A nanobody against Klebsiella pneumoniae tripeptide aminopeptidase

The target was tripeptide aminopeptidase from Klebsiella pneumoniae, an enzyme that trims the first residue from tripeptides. Its binding site was mostly helical, with charged, polar and greasy side chains close together.

Target sequence: MDKLLERFLQYVSLDTQSKPGVRQVPSTEGQWKLLRLLQAQLEEMGLVKVTLSEKGTVMGTLPANVEGDIPAIGFISHVDTSPDFSGKNVNPQIVENYRGGDIALGIGDEVLSPVMFPVLHQLLGQTLITTDGKTLLGADDKAGIAEIMTALATLQAKNIPHGDIRVAFTPDEEVGKGAKHFDVEAFDAPLGLYRRRRRGSANWSLKTSTPPR

Starting nanobody: EVQLVESGGGLVRAGGSLRLSCAASLRTSSLGIISMGWFRQDPGKEREFVAAIDFLDGDTSYPDSVKGRFTISKDNARNAVYLQMNNLKPEDTAVYYCAVSFYDLPDAGRYDYWGQGTQVTVSS

Predicted structure:
């Protein structure tokens, strides 16, 4: 199985829905579970200075593997999903080698049709991930998390030259608290925002059919 | 792939104790453990849930039949889970299986990999 897909499916299985009007940060306990998972995974990958702050921010550094004074770069993503949709009991469906035609969503009568969604014509031969039609898949921004984590693993596995790489995972972005408690000085890199919210076009290795992604 | 290695089974007299151990050998770094648990199966019966522990928050779960007698614990660094079984009874006799889950999903498909099992026999 594609490592990017494996990570994405693990992260979406955790309900990380944020909640508006809550004083605590993270606003929900489910966000803490994903943050703890990411902290442990970064540690297992050998990142250094891995922390989980009292306000639910995970940070870590992949140390440079080359000599020289190379500026650090940073990637950031958020762990929470929108308060507007349930993230509980997400049951993703994988459609390998899409051959065209309707895609059934779960056990019900709901389908994704190329007649209604012409973008499906562009996805022939690709692997698609859909919902069961009843829950939010959480591609924003669990796909971004999976991409960052896969990129770190790839840099290490292929011994690709790089400088210091900072990563951060934050809570409560969907309720307007994402950057509020972010310690920019502790991050110590130009903010390289890795965004997953390209409207209508998620043309990355994870193939999703849930708009907006 | 993932392999689960159980140990600690054996023969014990009623009222005695055993400690089961299970370590997960992870071949891929892409996934972290969400949950591990213990199940048991008597000959001719269906597999029965015994204990589970969430690796992210430490929550534990037990059925009434073992609550207060069995304690599950974990070691995240070793990817291991343990089952302390006290005050053992003849009805606890079974093959005990370790299981691991990489997803927080409904009961169907809750555990992704299973060990080979270790025999526990409680003599009266």
């Amino acid at each position: 199985m594609d490592k990017l897909l494996e990570r994405f499916l693990q992260y979406v299985s955790l309900d990380t829905q944020s909640k508006p009007g809550v004083r605590q940060v993270p606003s929900t306990e489910g966000q803490w579970k994903l943050l703890r998972l990411l902290q442990a995974q970064l540690e297992e990958m050998g990142l250094v200075k891995v922390t989980l702050s009292e306000k639910g921010t995970v940070m870590g550094t992949l140390p440079a593997n080359v000599e020289g004074d190379i500026p650090a770069i940073g990637f950031i993503s958020h762990v929470d999903t929108s308060p507007d949709f349930s993230g509980k009991n997400v049951n993703p469906q994988i459609v390998e080698n899409y051959r065209g035609g309707d895609i059934a969503l779960g056990i019900g009568d709901e389908v994704l049709s190329p007649v209604m969604f012409p973008v499906l014509h562009q996805l022939l031969g690709q692997t698609l991930i859909t919902t069961d039609g009843k829950t939010l898949l959480g591609a924003d921004d669990k796909a971004g998390i999976a991409e960052i984590m896969t990129a770190l693993a790839t840099l290490q596995a292929k011994n690709i030259p790089h400088g210091d790489i900072r990563v951060a995972f934050t809570p409560d972005e969907e309720v307007g608290k994402g950057a509020k408690h972010f310690d920019v000085e502790a991050f110590d890199a130009p903010l390289g925002l890795y965004r997953r919210r390209r409207r209508g076009s998620a043309n990355w290795s994870l193939k999703t059919s849930t708009p907006p992604r | 792939e993932v392999q689960l290695v159980e140990s600690g089974g054996g023969l014990v007299r009623a009222g005695g104790s055993l400690r089961l151990s299970c370590a997960a050998s992870l071949r891929t770094s892409s996934l972290g453990i969400i949950s591990m648990g213990w199940f048991r199966q008597d000959p001719g019966k269906e597999r029965e849930f015994v204990a589970a522990i969430d690796f992210l928050d430490g929550d534990t779960s037990y059925p009434d039949s073992v609550k207060g007698r069995f304690t599950i614990s974990k070691d995240n660094a070793r990817n291991a889970v343990y089952l302390q079984m006290n005050n053992l009874k003849p009805e606890d006799t079974a093959v005990y299986y370790c299981a691991v889950s990489f997803y927080d999903l409904p009961d169907a498909g809750r555990y992704d990999y299973w060990g080979q099992g270790t025999q526990v026999t409680v003599s009266s």

Residues are numbered sequentially along each chain, without an antibody scheme. All structures and binding outcomes here were computed, and none was measured. Each mutant was made from the running best, initially the starting nanobody, and compared with it.

The first mutant carried lysine in place of Gly32 in CDR1 and asparagine in place of Phe102 in CDR3. Both original residues made backbone hydrogen bonds with the target's Gln10. Predicted affinity fell sharply. No reliable binding mode emerged, so neither mutation could be blamed individually.

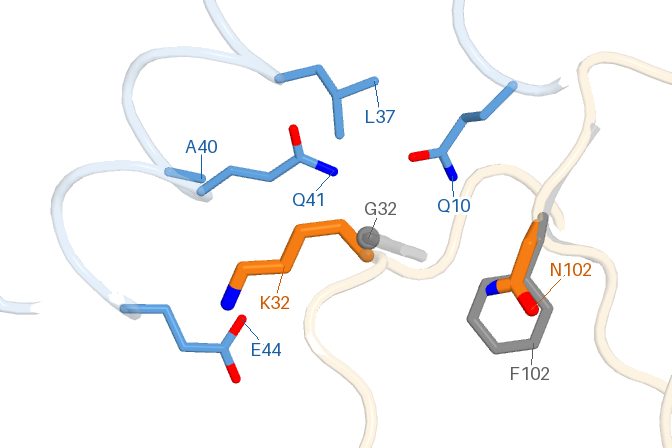
Positions 32 and 102 mutated to lysine and asparagine near target Gln10, Leu37 and Glu44, with old side chains gray, new ones orange and target residues blue. The close-ups each come from a single predicted structure, whose polar contacts are dashed; a bond that most other predictions lack is treated as absent in the text.

Next came tyrosine in place of Thr28, which grazed the target's Lys3, and histidine in place of Leu31, which rested against its Glu6 and Gln10. The pair was predicted to be damaging. Tyr28 added nothing, while His31 hydrogen-bonded to Glu6 but left Gln10. The binder's Ser30 lost its contacts with Glu6 and Arg7, suggesting that CDR1 had shifted unfavorably.

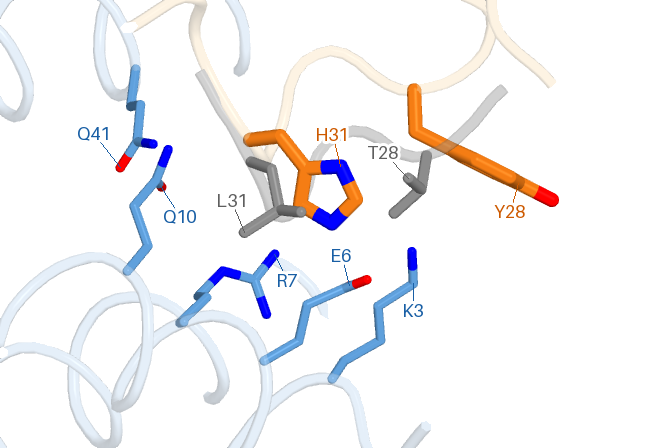
Tyr28 and His31 near target Lys3, Glu6 and Gln10.

Another mutant had isoleucine in place of Ser30, which hydrogen-bonded to the target's Glu6 and touched Arg7, and arginine in place of Gly32, the backbone partner of Gln10. Predicted affinity fell. Ile30 lay against Lys3, Glu6 and Arg7 without the hydrogen bond. Arg32 kept its backbone bond, reached Leu37 and Gln41, and formed a salt bridge with Glu44. These extra contacts may not have repaid the loss of glycine's flexibility.

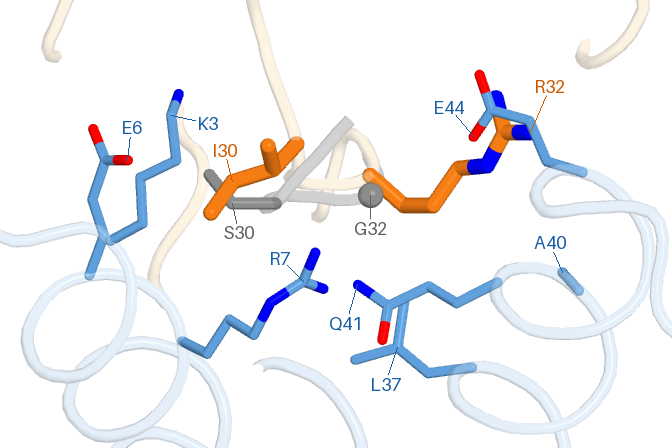
Ile30 and Arg32 near target Glu6, Arg7, Gln41 and Glu44.

Tyrosine in place of Asp57, a CDR2 residue brushing the target's Lys33 and Arg36, was paired with arginine in place of Pro106, which touched the target's loop at Asn89. This was predicted to be severely damaging, and the complex could not be modelled confidently. Losing an acid beside two basic residues, or a proline that stiffened CDR3, could have contributed.

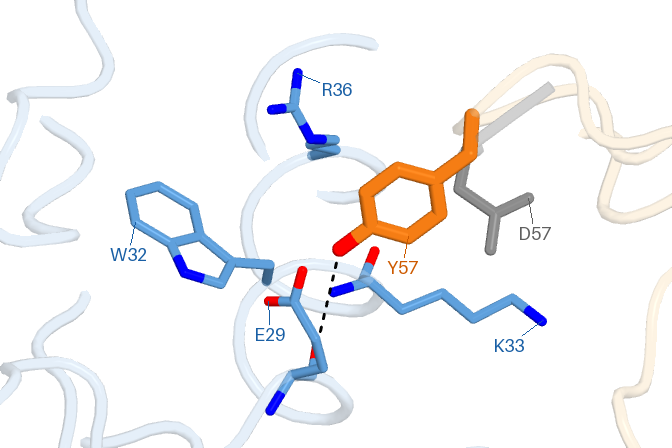
Tyr57 near target Trp32, Lys33 and Arg36.

Then came valine in place of Ser29, which had no lasting contact, and valine in place of Leu56, which leaned on the target's Lys33 and Leu37. Predicted affinity dropped. Val29 stayed unengaged, and Val56 kept both partners and added Arg36. However, the binder's Ile34 moved from Leu14 to Gln10 and Leu37, and Ser30 lost its bond to Glu6, perhaps reflecting a poorer overall fit.

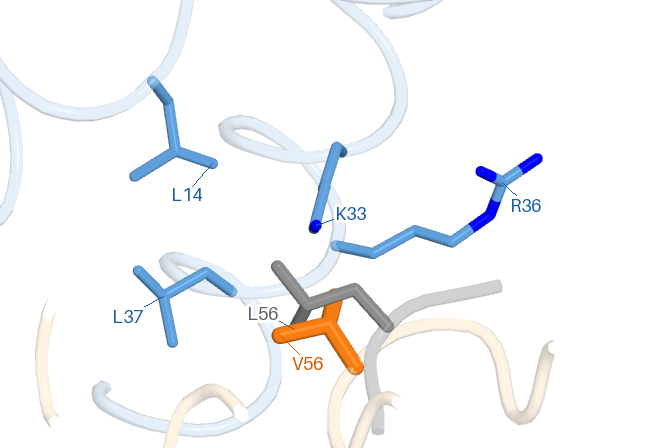
Val56 near target Lys33, Arg36 and Leu37.

Aspartate in place of Ser30 and phenylalanine in place of Gly32 altered the residues bonded to the target's Glu6 and Gln10, respectively. The predicted damage was severe, leaving no dependable placement. Aspartate may have repelled Glu6, and a rigid ring may have crowded the spot that glycine occupied.

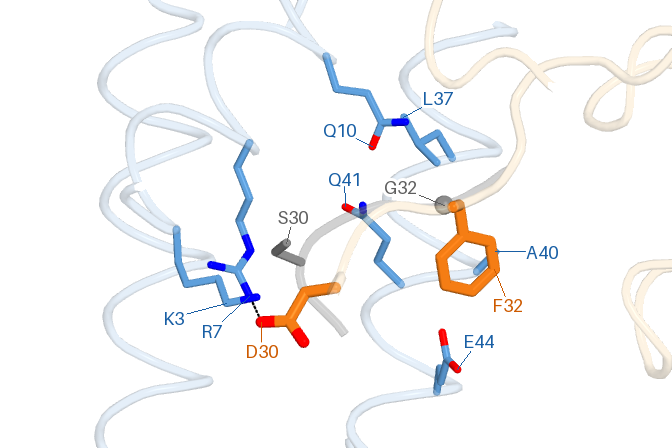
Asp30 and Phe32 near target Arg7, Gln10 and Leu37.

The following mutant had arginine in place of Asp54, the salt-bridge partner of the target's Lys33, and tryptophan in place of Tyr103, which lay across Leu9, Gln10 and Ser13. Predicted affinity fell steeply, with no convincing complex. Reversing the charge beside Lys33 was a plausible cause, although the larger ring might also have fitted badly.

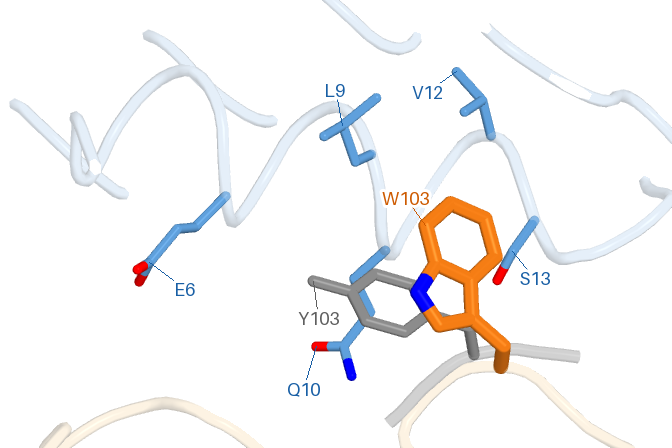
Trp103, laid onto the earlier design's pose, near target Leu9, Gln10 and Ser13.

Isoleucine in place of Asp54 and alanine in place of Pro106 changed the residues facing the target's Lys33 and Asn89. They were predicted to be very damaging, and the binding mode was again uncertain. Both replacements of Asp54 had removed its negative charge, which suggested that the salt bridge mattered, though neither was tested alone.

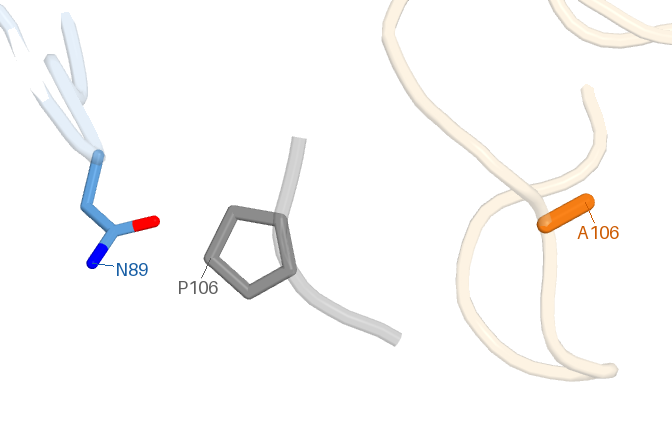
Ala106, laid onto the earlier design's pose, near target Asn89.

Back in CDR1, aspartate in place of the unengaged Ser29 accompanied isoleucine in place of Leu31, which touched the target's Glu6 and Gln10. Predicted affinity plunged. Without a trustworthy structure, no contacts could explain why.

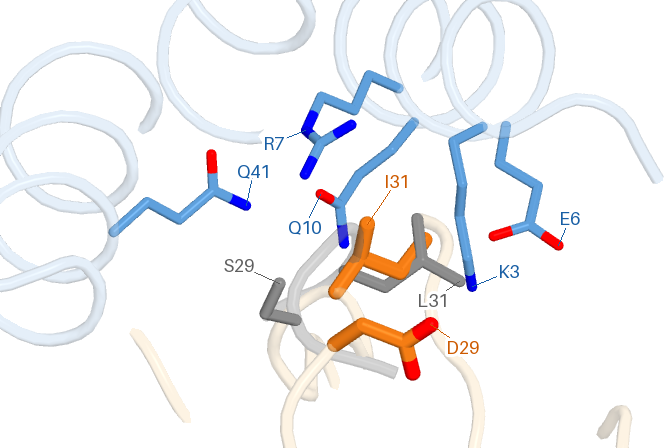
Asp29 and Ile31 near target Lys3, Glu6 and Gln10.

In CDR3, glycine in place of Asp104 was combined with glutamine in place of Leu105. The aspartate had a backbone bond to the target's Ser13, touched Leu14 and paired with Lys33, whereas the leucine had no steady partner. The mutations were predicted to be tolerated, leaving things about level, and were not kept. Gly104 retained only the backbone bond, but Gln105 met Ser13 and Asn89, and the binder's Asp57 took up a salt bridge with Lys33. These gains probably offset the losses.

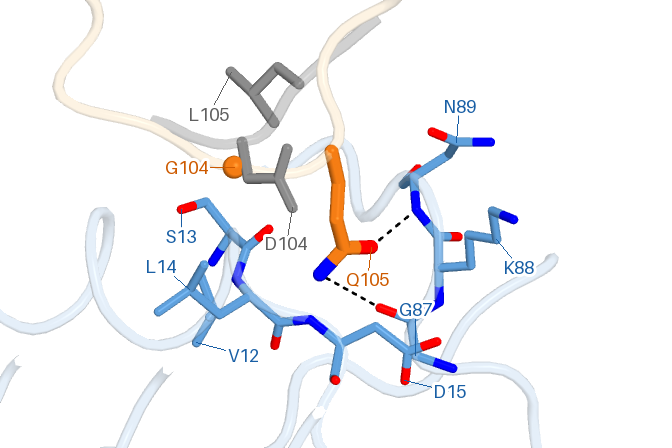
Gly104 and Gln105 near target Ser13, Leu14 and Asn89.

Lysine in place of Gly32 returned, now with glutamate in place of Pro106, altering the contacts to the target's Gln10 and Asn89. Predicted affinity fell. Lys32 kept the backbone bond, touched Leu37 and Gln41, and paired with Glu44. Glu106 formed a salt bridge with Lys88 and a backbone bond to Asn89, while the binder's Ile34 left Leu14. New salt bridges were not enough, possibly because glycine and proline had shaped their loops.

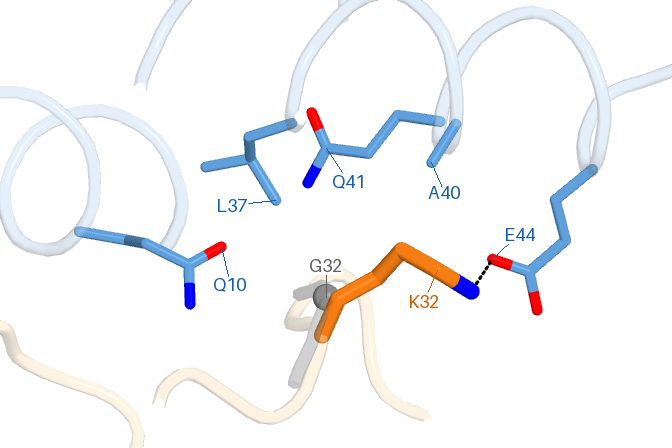
Lys32 near target Gln10, Leu37, Gln41 and Glu44.

Serine in place of Thr28, at the fringe by the target's Lys3, came with isoleucine in place of Leu31, over Glu6 and Gln10. This was predicted to be damaging. Ser28 gained a hydrogen bond to Lys3 and Ile31 kept leucine's partners, so the contacts did not explain the decline.

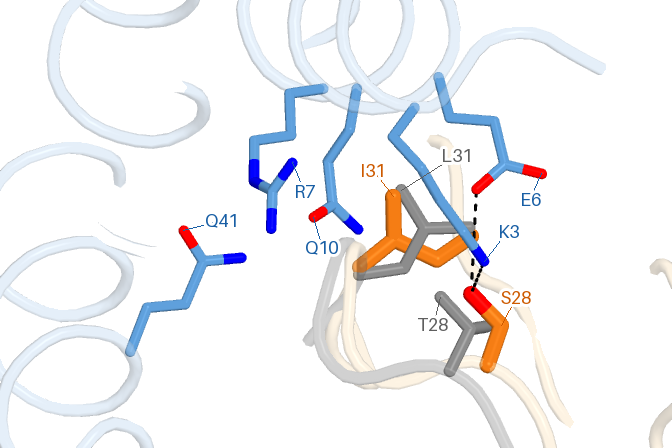
Ser28 and Ile31 near target Lys3, Glu6 and Gln10.

Isoleucine in place of Ser30 was then joined by glycine in place of Leu31. Between them, the old residues had touched the target's Glu6, Arg7 and Gln10. Predicted affinity rose, and this mutant became the running best. Ile30 covered all three, its backbone bonded to Gln41, and Gly31 made backbone bonds to Gln10 and Gln41. The binder's Gly32 and Leu56 gained backbone bonds to Glu44 and Arg36, respectively, although Pro106 left Asn89. Since Ile30 had not helped alongside Arg32, the benefit probably depended on neighboring glycines letting the loop settle against the helices.

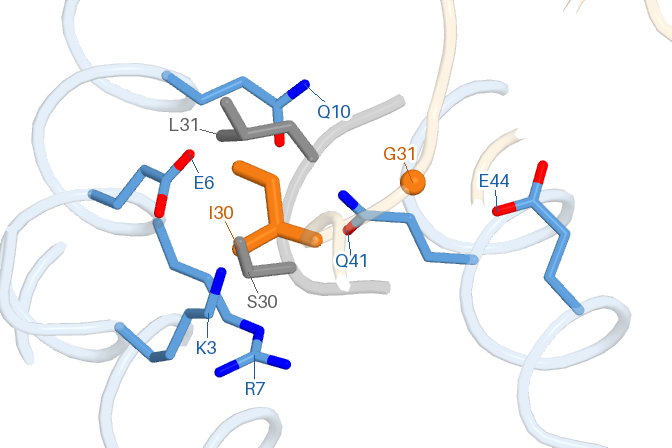
Ile30 and Gly31 near target Glu6, Arg7, Gln10 and Gln41.

On that background came isoleucine in place of Leu26, which had no stable contact, and lysine in place of Gly31, whose backbone bonded to the target's Gln10 and Gln41. Predicted affinity declined. Ile26 remained unengaged and Lys31 kept both bonds, but the binder's Ile30 lost Gln10, Gly32 lost Glu44 and Ile34 lost Leu14, though Pro106 regained Asn89. A side chain at position 31 may have disturbed the close fit.

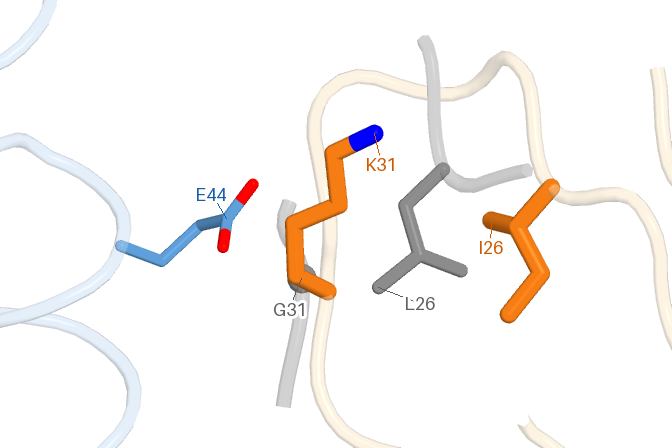
Ile26 and Lys31, with target Glu44.

Also built on Ile30 and Gly31 was a mutant with asparagine in place of Thr28, now backbone-bonded to the target's Lys3, and phenylalanine in place of Tyr103, over Leu9, Gln10 and Ser13. The pair was predicted to be advantageous and was kept. Both positions retained their contacts, leaving the gain unexplained, though a ring without a hydroxyl might have been easier to bury.

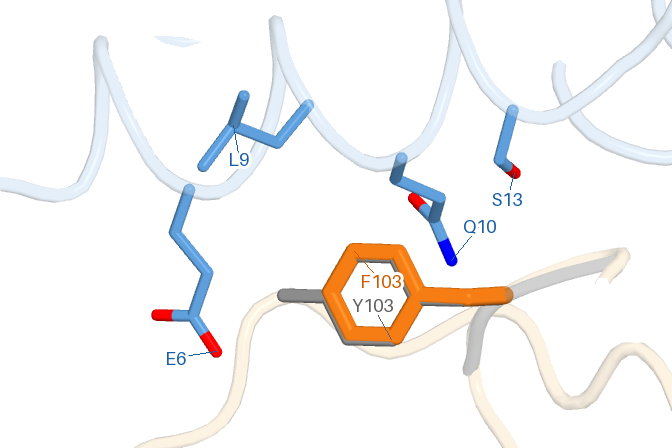
Phe103 near target Leu9, Gln10 and Ser13.

That mutant was the best overall, carrying Asn28, Ile30, Gly31 and Phe103, with a confidently modelled interface and higher predicted affinity than the start.

Final nanobody: EVQLVESGGGLVRAGGSLRLSCAASLRNSIGGIISMGWFRQDPGKEREFVAAIDFLDGDTSYPDSVKGRFTISKDNARNAVYLQMNNLKPEDTAVYYCAVSFFDLPDAGRYDYWGQGTQVTVSS

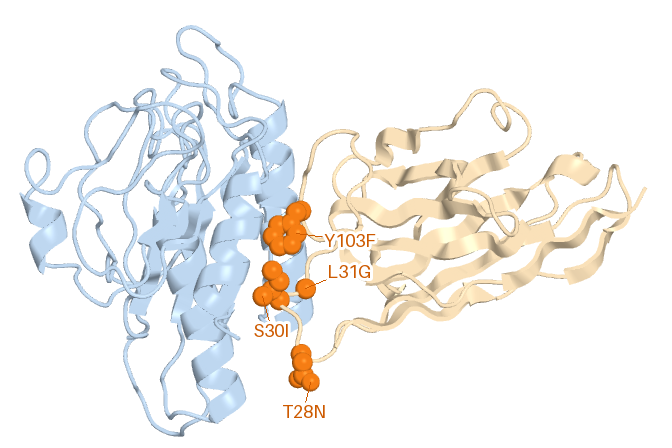
The final complex, with the target pale blue, the binder pale orange and side chains differing from the start as orange spheres.

For this target, the predictions favored a CDR1 that bound largely through its backbone. Isoleucine at binder position 30 covered the target's Glu6, Arg7 and Gln10, while glycines at 31 and 32 bonded to Gln10, Gln41 and Glu44. The binder's hydrophobic Ile34 and Leu56 met Leu14 and Leu37, and its acidic Asp54 paired with Lys33. In CDR3, the favored arrangement had phenylalanine at 103 over Leu9, Gln10 and Ser13, backbone bonds from 102 and 104 to Gln10 and Ser13, and proline at 106. The side chain at 104 appeared replaceable when other contacts compensated.

Because mutations came in pairs, individual effects remained inferences. Still, the predictions argued against large side chains at 31 or 32, removing the acid at 54, replacing Pro106, and trading loop shape for extra salt bridges.